Q: The target is a toxin from the Terrabacteria group, with this sequence: MPFGDVVVDPRVSKRHPDVSEHSVHVAWSNVVRFMPREGTDPLRYVAVGYDERGRLLEMVAVLDESDRWHVFHAMKATPKVLHELMLL

The starting antibody Fv, numbered sequentially along each chain, is: VH: QVQLVQSGAEVKKPGASVKVSCKASGYTFTDLAINWVRQAPGQGLEWMGEIFIKIGVTYYDEKFQGRVTMTRDTSISTAYMELSRLRSDDTAVYYCARGDEEEAIYPAYWGQGTTVTVSS VL: DIQMTQSPSFLSASVGDRVTITCRASQSISTALAWYQQKPEKAPKRLIYKASTLSSGVPSRFSGSGSGTEFTLTISSLQPEDFATYYCQQLYGDLSTFGQGTKLEIK

This is the structural model for those sequences.
């Protein structure tokens, strides 16, 4: 799993009401695969991990100025992201 | 009180660029994202993209990828949307919008709109 | 992209009527949906967010329902000031989308 503190953006659960801030914290602690998304600025990182209910979540984050992972996107993992992470 | 005040109307030739500004007041600018939405005459609303002010992350609708750039200057609480390689079908009113304190992502406060006319 | 399809595109109704407008999403969006009212030459006004939560200052004759792929906006007793164009917006995806709009006119 990626080291460092995690900040979950409040927008995550507002966009995806079925994904809580808690689910993201748990999924981040259970990351299966983690990769940079080349060519993005700020540099985005894509990850998938299992939440407290056993769902595989996709997550996208940036490192903030304090080296915290600011997770601004999370939802049930899609085939597109799983393919991006070489898990399909 | 929350206000989003946009720059004035623009008339452009095809192939040019336009940069619309959106000055925010009455809230902490970095707390919320700014959405950009346009509406061609007689047509529906079209979401163009958004910028997460605090972290600078942008999302652009695929229709505008490669032609749109959304930026911000936090020192003057101002967001910008620039659309390049303009065509006549880019003629529209362009709005900036933000959510409110109870729902950050569902636009509630809208700027007054900026009319951009693209003609030969 | 998640497509939003509104129906009907055009609706004619009388003051006092009960009116429903439907939005369908091309995939589940849970409850991440808003409804807007727009009058000519004005910015949209948010009516409903999170599918069913009434925005502050919006009359209680407006209500929203649905989750997943099908959503409705209901006006229980149409008033003269309700003649406008109505839009739904999904905010589930990274790329938000609006429905094409429903123009509500007085009969």
């Amino acid at each position: 799993m990626p080291f460092g503190d995690v900040v979950v953006d409040p927008r995550v659960s507002k966009r995806h009401p079925d994904v809580s801030e808690h689910s993201v914290h748990v999924a981040w602690s259970n990351v299966v695969r983690f990769m940079p998304r080349e060519g993005t600025d700020p540099l985005r990182y894509v990850a998938v991990g299992y939440d407290e209910r056993g769902r595989l979540l996709e997550m996208v984050a940036v490192l903030d100025e304090s080296d915290r992972w600011h997770v601004f996107h999370a939802m049930k993992a899609t085939p597109k992201v799983l393919h991006e992470l070489m898990l399909l | 009180q929350v206000q989003l005040v946009q720059s004035g109307a623009e008339v452009k030739k095809p192939g040019a660029s336009v940069k619309v500004s959106c000055k925010a007041s009455g809230y902490t600018f970095t707390d919320l994202a700014i959405n950009w939405v346009r509406q061609a005459p007689g047509q529906g609303l079209e979401w163009m993209g958004e910028i997460f002010i605090k972290i600078g992350v942008t999302y652009y609708d695929e229709k505008f990828q490669g032609r749109v750039t959304m930026t911000r200057d936090t020192s003057i609480s101002t967001a910008y949307m620039e659309l390049s390689r303009l065509r006549s079908d880019d003629t529209a009113v362009y709005y900036c919008a933000r959510g409110d304190e109870e729902e950050a992502i569902y636009p509630a406060y809208w700027g007054q709109g900026t009319t951009v006319t693209v003609s030969s | 992209d998640i497509q939003m399809t509104q129906s009907p595109s055009f609706l004619s109704a009388s003051v006092g009527d009960r009116v429903t407008i439907t939005c369908r999403a091309s995939q589940s969006i849970s409850t991440a949906l808003a409804w807007y009212q727009q009058k000519p030459e004005k910015a949209p006004k948010r009516l409903i967010y999170k599918a069913s939560t009434l925005s502050s200052g919006v009359p209680s004759r407006f209500s929203g329902s649905g989750s997943g792929t099908e959503f409705t906006l209901t006006i229980s007793s149409l008033q003269p000031e309700d003649f406008a164009t109505y839009y739904c917006q999904q905010l589930y995806g990274d790329l938000s989308t609006f429905g094409q709009g429903t123009k509500l006119e007085i009969k």

A: Every structure and binding outcome here is a computed prediction, not a laboratory measurement.

Q: Light-chain Y92 rests against target H16 and M75, with a backbone hydrogen bond to H16. What does Y92->Q do?

A: It is predicted to weaken binding, so the starting design remains the template, the best so far. The variant cannot be placed reliably on the target, but glutamine may lack the broad packing surface of the ring.

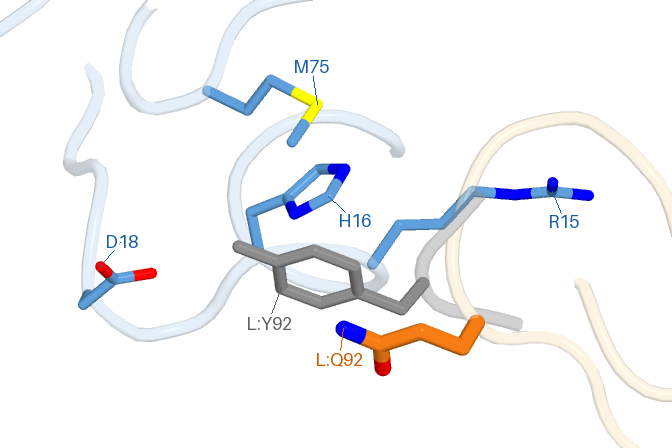
Light-chain Y92->Q, with the old side chain gray, the new one orange, and target R15, H16, D18 and M75 blue. In every panel, a dashed line is a polar contact in that particular model; the discussion ignores those that don't recur across predictions.

Q: What about light-chain S30->P/Y92->T, replacing that tyrosine and a serine that grazes target P17?

A: The pair is predicted to be harmful, and its contacts are uncertain. Threonine may be too short to span H16 and M75, and proline could reshape CDR-L1, but their effects cannot be separated.

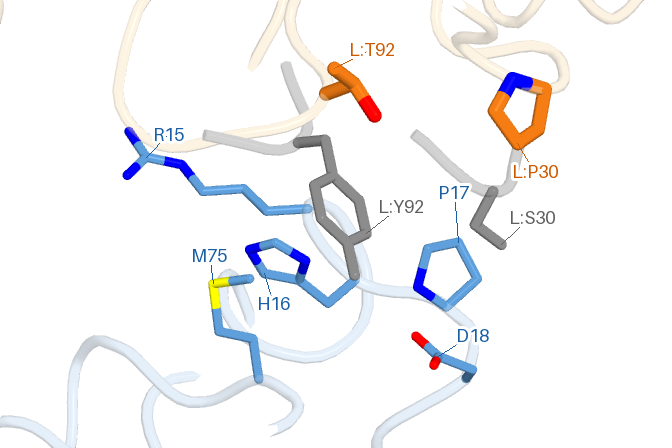
Light-chain S30->P/Y92->T beside target R15, H16, P17, D18 and M75.

Q: And light-chain Y92->N, at the same spot against target H16 and M75?

A: Weaker binding is predicted, with no dependable structure. Like glutamine, asparagine offers a polar amide, probably a poor substitute for an aromatic face.

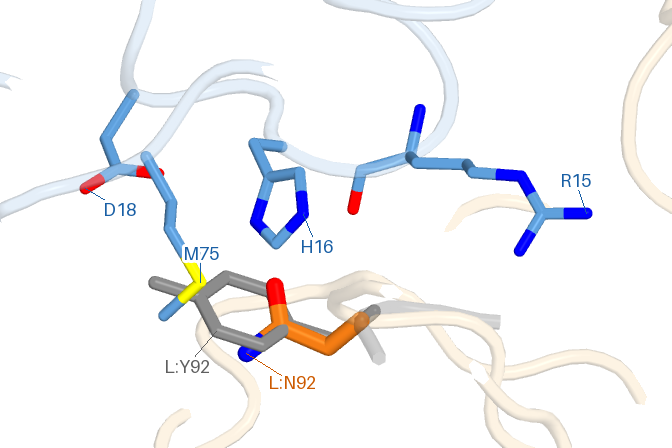
Light-chain Y92->N, laid onto the template's pose, near target H16 and M75.

Q: Light-chain Y92->L swaps that ring for a hydrophobic side chain. How does it fare?

A: It is predicted to weaken binding greatly. The new contacts are unresolved, but hydrophobicity alone seems insufficient. Together, these substitutions suggest that tyrosine's flat shape suits target H16 and M75.

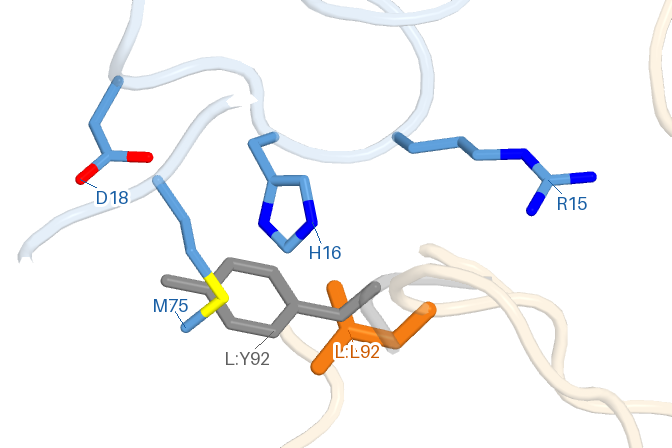
Light-chain Y92->L with target R15, H16, D18 and M75.

Q: In CDR-H2, heavy-chain V57 lies against target P42 and F72. What happens with V57->A?

A: This design is predicted to bind much more weakly. Its placement is unclear, though removing two methyl groups plausibly leaves a gap in a hydrophobic patch.

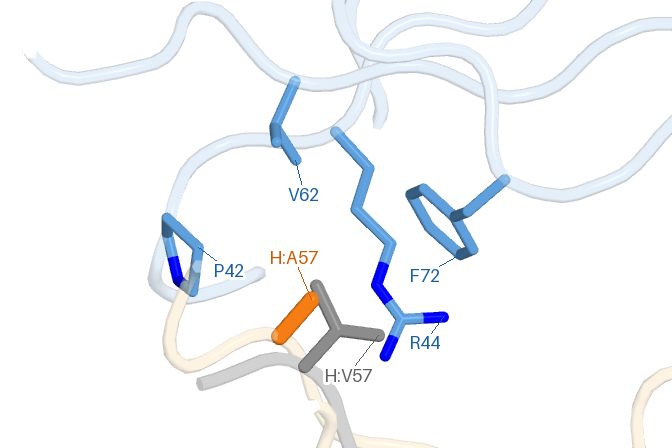
Heavy-chain V57->A among target P42, R44, V62 and F72.

Q: How about heavy-chain G56->N/light-chain L91->R? The glycine skims target P42, and the leucine just reaches target R15.

A: Together they are predicted to strengthen binding, and both enter the template. Heavy-chain N56 brushes target D41 and P42, while light-chain R91 sits near target R11 and R15, where like charges would normally repel. Elsewhere, heavy-chain E103 gains packing against target K14, and heavy-chain V57 loses its packing with P42. These contacts do not readily explain the gain, and neither mutation can be credited alone.

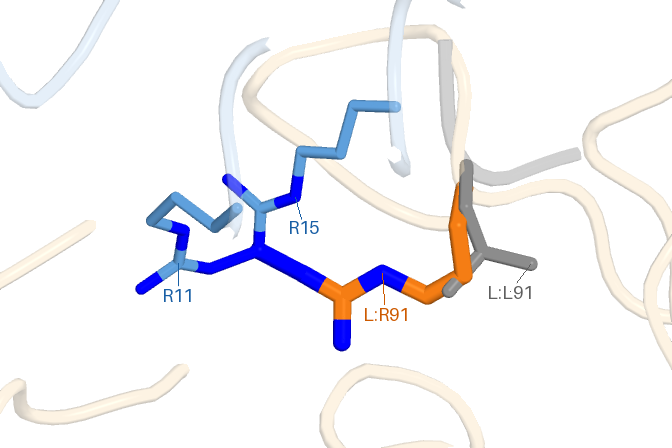
Light-chain L91->R beside target R11 and R15.

Q: Heavy-chain Y59 leans on target F72. What does Y59->R do to this template?

A: It is predicted to be very harmful, leaving no trustworthy binding geometry. Arginine probably sacrifices aromatic packing while adding positive charge to an arginine-rich site.

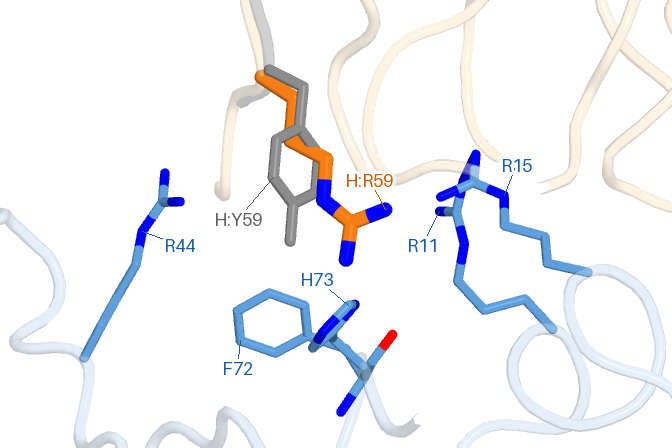
Heavy-chain Y59->R, laid onto the template's pose, with target R11, R15, R44, F72 and H73.

Q: In CDR-H3, heavy-chain E103 lies along target K14 and forms a salt bridge with it. What about E103->W?

A: A large loss of binding is predicted. Where tryptophan would settle is uncertain, but it cannot form that salt bridge, and its bulk may be hard to accommodate.

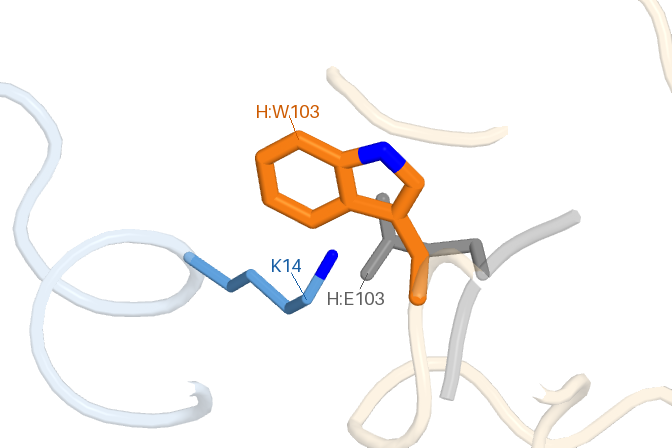
Heavy-chain E103->W, superimposed on the template's pose, next to target K14.

Q: Light-chain A32 lightly contacts target R15, and light-chain R91 is close to target R11 and R15. How does A32->D/R91->D do?

A: It is predicted to weaken binding sharply, despite the apparent charge match. No reliable structure shows why. Two nearby carboxylates might repel each other or shed water without finding good partners, and either mutation could be responsible.

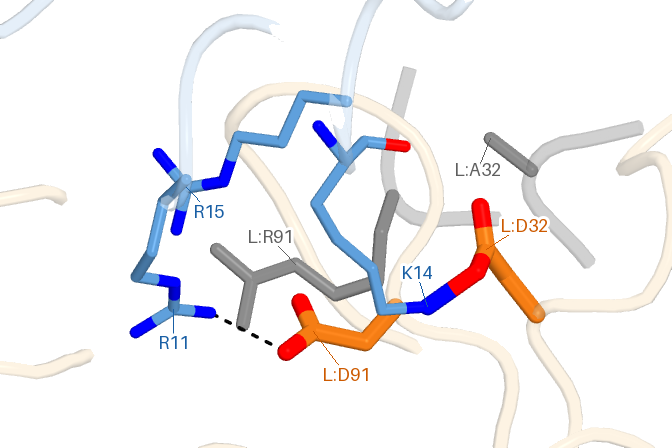
Light-chain A32->D/R91->D near target R11, K14 and R15.

Q: What of light-chain S30->R, at the serine that grazes target P17?

A: Predicted binding falls steeply, and the arrangement is uncertain. Serine's marginal contact does not explain so large an effect; perhaps a long, positive side chain fits poorly at this edge.

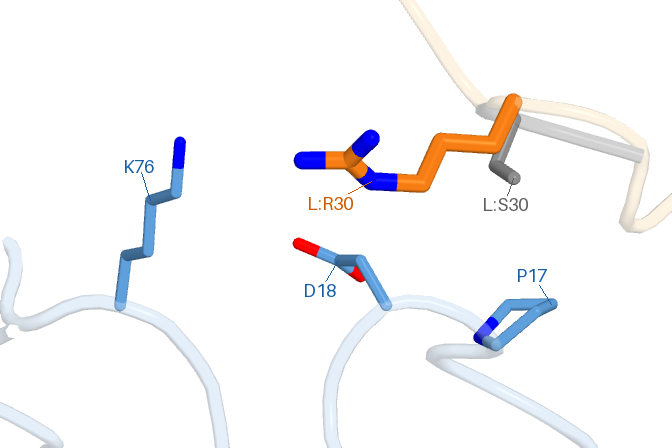
Light-chain S30->R, laid onto the template's pose, near target P17, D18 and K76.

Q: Light-chain A32 still only brushes target R15. What does A32->V do?

A: It is predicted to be helpful and joins the template. Valine nestles against target R15 and P17. Its extra methyl groups probably fill space beside the proline ring and the nonpolar stretch of the arginine, since even charged residues offer surfaces for packing.

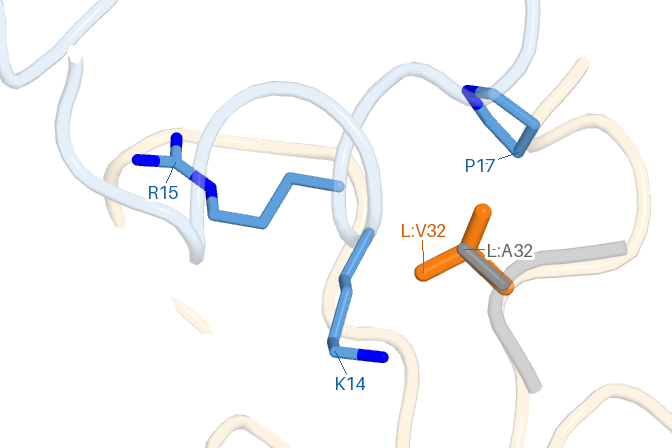
Light-chain A32->V with target K14, R15 and P17.

Q: Light-chain D94 now makes a salt bridge with target R15 and a hydrogen bond to target H73. And D94->Q?

A: That mutation is predicted to weaken binding substantially. Its contacts cannot be assigned. Glutamine can hydrogen-bond, but it is neutral and longer, so it likely loses both the charge pairing and the spacing.

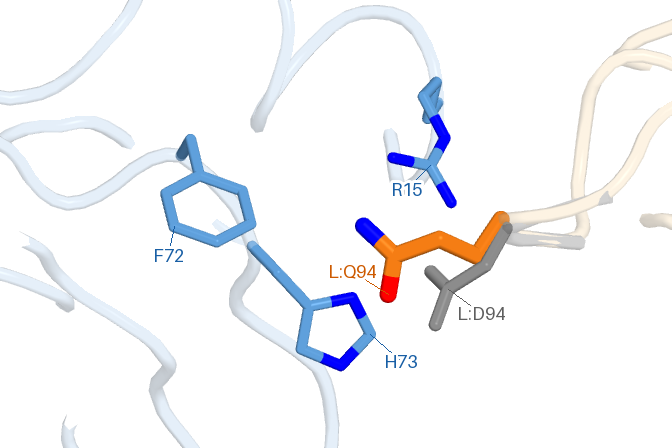
Light-chain D94->Q, overlaid on the template's pose, beside target R15, F72 and H73.

Q: What about heavy-chain V57->L/light-chain S30->F? In this template, the valine sits against target V62 and F72, and the serine skims target P17.

A: The combination is predicted to be very harmful, with no well-defined placement. Both side chains grow, so crowding is plausible, but this design cannot show which one matters.

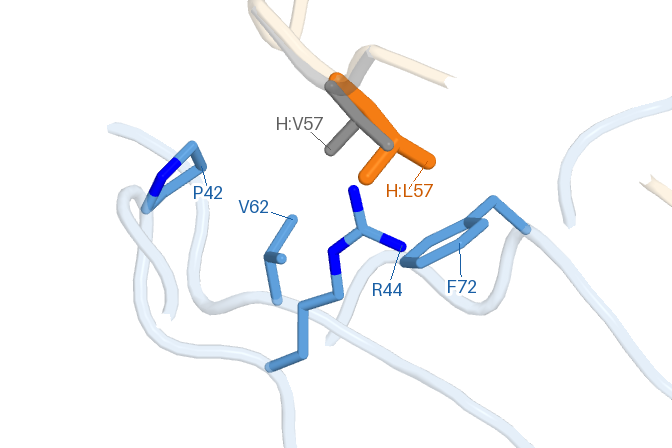
Heavy-chain V57->L, laid onto the template's pose, among target P42, R44, V62 and F72.

Q: Heavy-chain F52 presses against target R11 and F72. How does F52->Y compare?

A: Much weaker binding is predicted, although only a hydroxyl is added. The geometry is unresolved, but that polar tip may find neither room nor a hydrogen-bond partner.

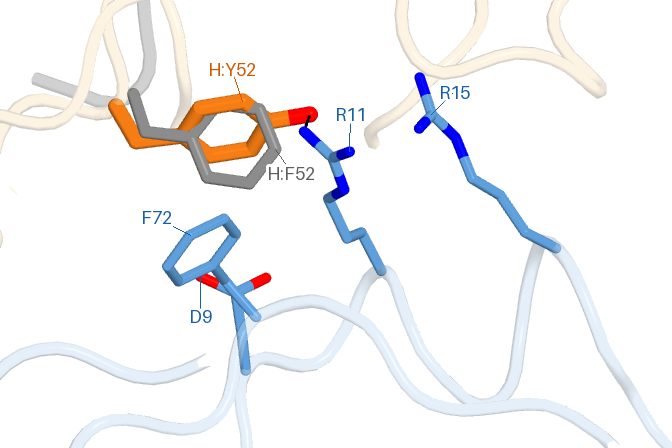
Heavy-chain F52->Y with target D9, R11, R15 and F72.

Q: Heavy-chain A104 makes glancing contact with target K14. What follows from A104->D?

A: It is predicted to strengthen binding greatly, and this design becomes the template. Aspartate lies against target R11 and forms salt bridges with both R11 and K14. A short acidic side chain here seems well placed to complement the positive face of the target's helix.

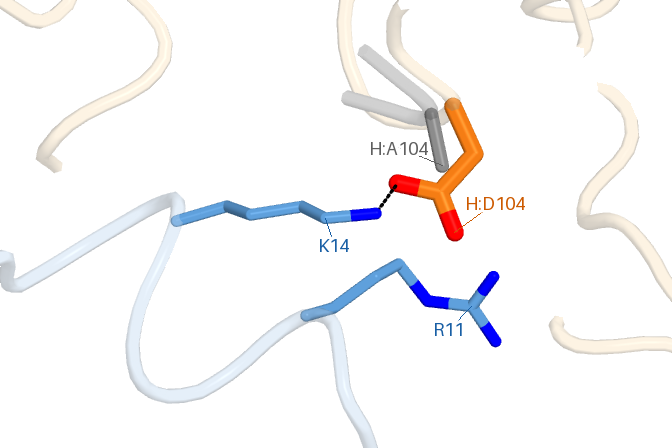
Heavy-chain A104->D beside target R11 and K14.

Q: In CDR-H1, heavy-chain L32 just reaches target R11. What does L32->V change?

A: It is predicted to be harmless, with binding about the same, so the template keeps leucine. Valine makes no consistent target contact, suggesting a peripheral position. Elsewhere, heavy-chain E50 gains a salt bridge to target R11 as heavy-chain D104 loses its own. Light-chain R91 also comes near R11, and heavy-chain V57 regains packing against target V62.

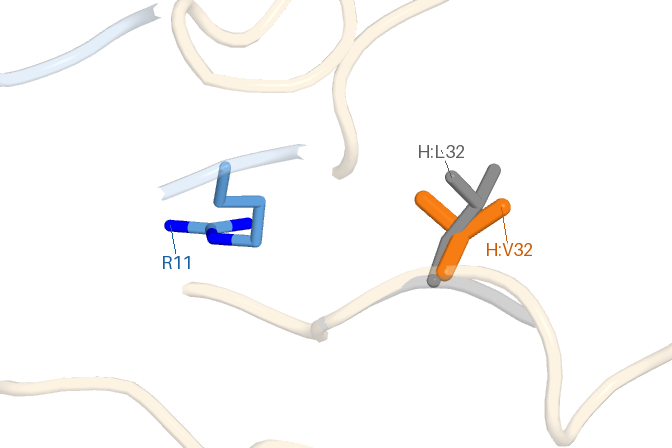
Heavy-chain L32->V near target R11.

Q: And heavy-chain F52->I, replacing the ring that meets target R11 and F72?

A: Stronger binding is predicted, and isoleucine is carried forward. It touches the same two residues. Heavy-chain E50 gains a salt bridge to target R11, heavy-chain V57 gains packing against target V62, and light-chain R91 approaches R11. Those shifts also accompany heavy-chain L32->V without a net benefit, so the gain may instead reflect a better fit for a smaller nonpolar side chain. Tight space would also account for the tyrosine result.

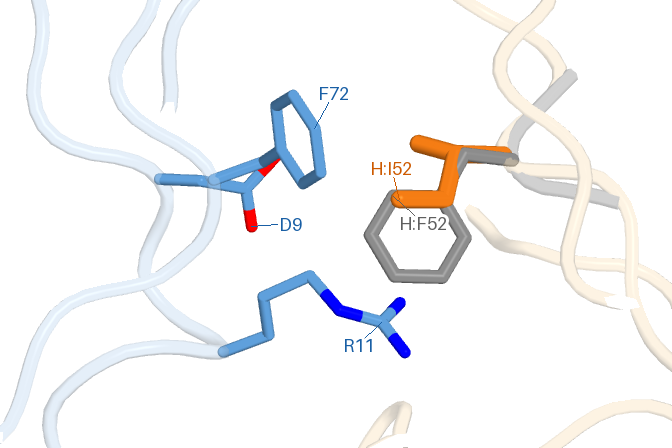
Heavy-chain F52->I with target D9, R11 and F72.

Q: Which design ranks highest overall?

A: The one combining heavy-chain F52->I/G56->N/A104->D with light-chain A32->V/L91->R. Its interface is modelled with confidence, and it is predicted to bind far more strongly than the start. Its sequence is: VH: QVQLVQSGAEVKKPGASVKVSCKASGYTFTDLAINWVRQAPGQGLEWMGEIIIKINVTYYDEKFQGRVTMTRDTSISTAYMELSRLRSDDTAVYYCARGDEEEDIYPAYWGQGTTVTVSS VL: DIQMTQSPSFLSASVGDRVTITCRASQSISTVLAWYQQKPEKAPKRLIYKASTLSSGVPSRFSGSGSGTEFTLTISSLQPEDFATYYCQQRYGDLSTFGQGTKLEIK

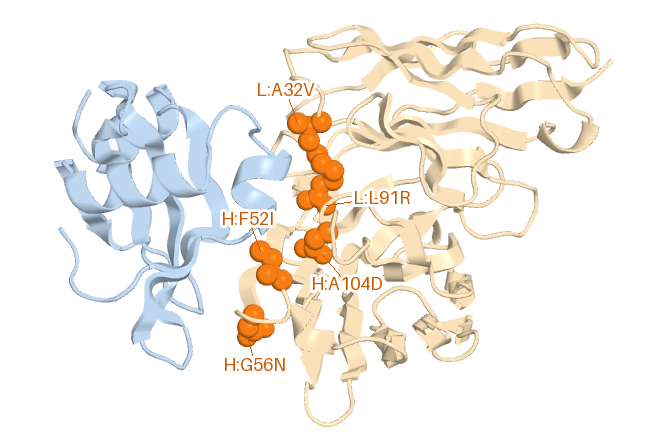
The whole final complex, with the target pale blue, the antibody pale orange, and side chains that differ from the start as orange spheres.

Q: What does this target want from a binder?

A: At target V62, H70 and F72, the predictions favor closely fitted hydrophobic packing, supplied by heavy-chain I52, I55, V57 and Y59. They disfavor tyrosine at heavy-chain 52, alanine at 57 and arginine at 59.

Around target R11, K14 and R15, they favor acidic residues at particular positions. Heavy-chain E50 pairs with R11, and light-chain D94 pairs with R15 while hydrogen-bonding to target H73. Heavy-chain E103 rests against K14, and heavy-chain I105 lies along all three basic residues. Heavy-chain D104 brings a large predicted gain, although neither its salt bridges nor that of E103 is among the final model's main contacts. Charge alone is an unreliable guide: the aspartate pair at light-chain 32 and 91 is strongly disfavored, while the top design holds light-chain R91 near target R11, with a backbone hydrogen bond to R15.

Along target R15, H16 and P17, the predictions favor a compact hydrophobic valine at light-chain 32, tyrosine at light-chain 92, and backbone hydrogen bonds involving light-chain Y92 and G93. They argue against smaller nonaromatic replacements for that tyrosine, and for keeping light-chain S30, where arginine alone is predicted to be very harmful.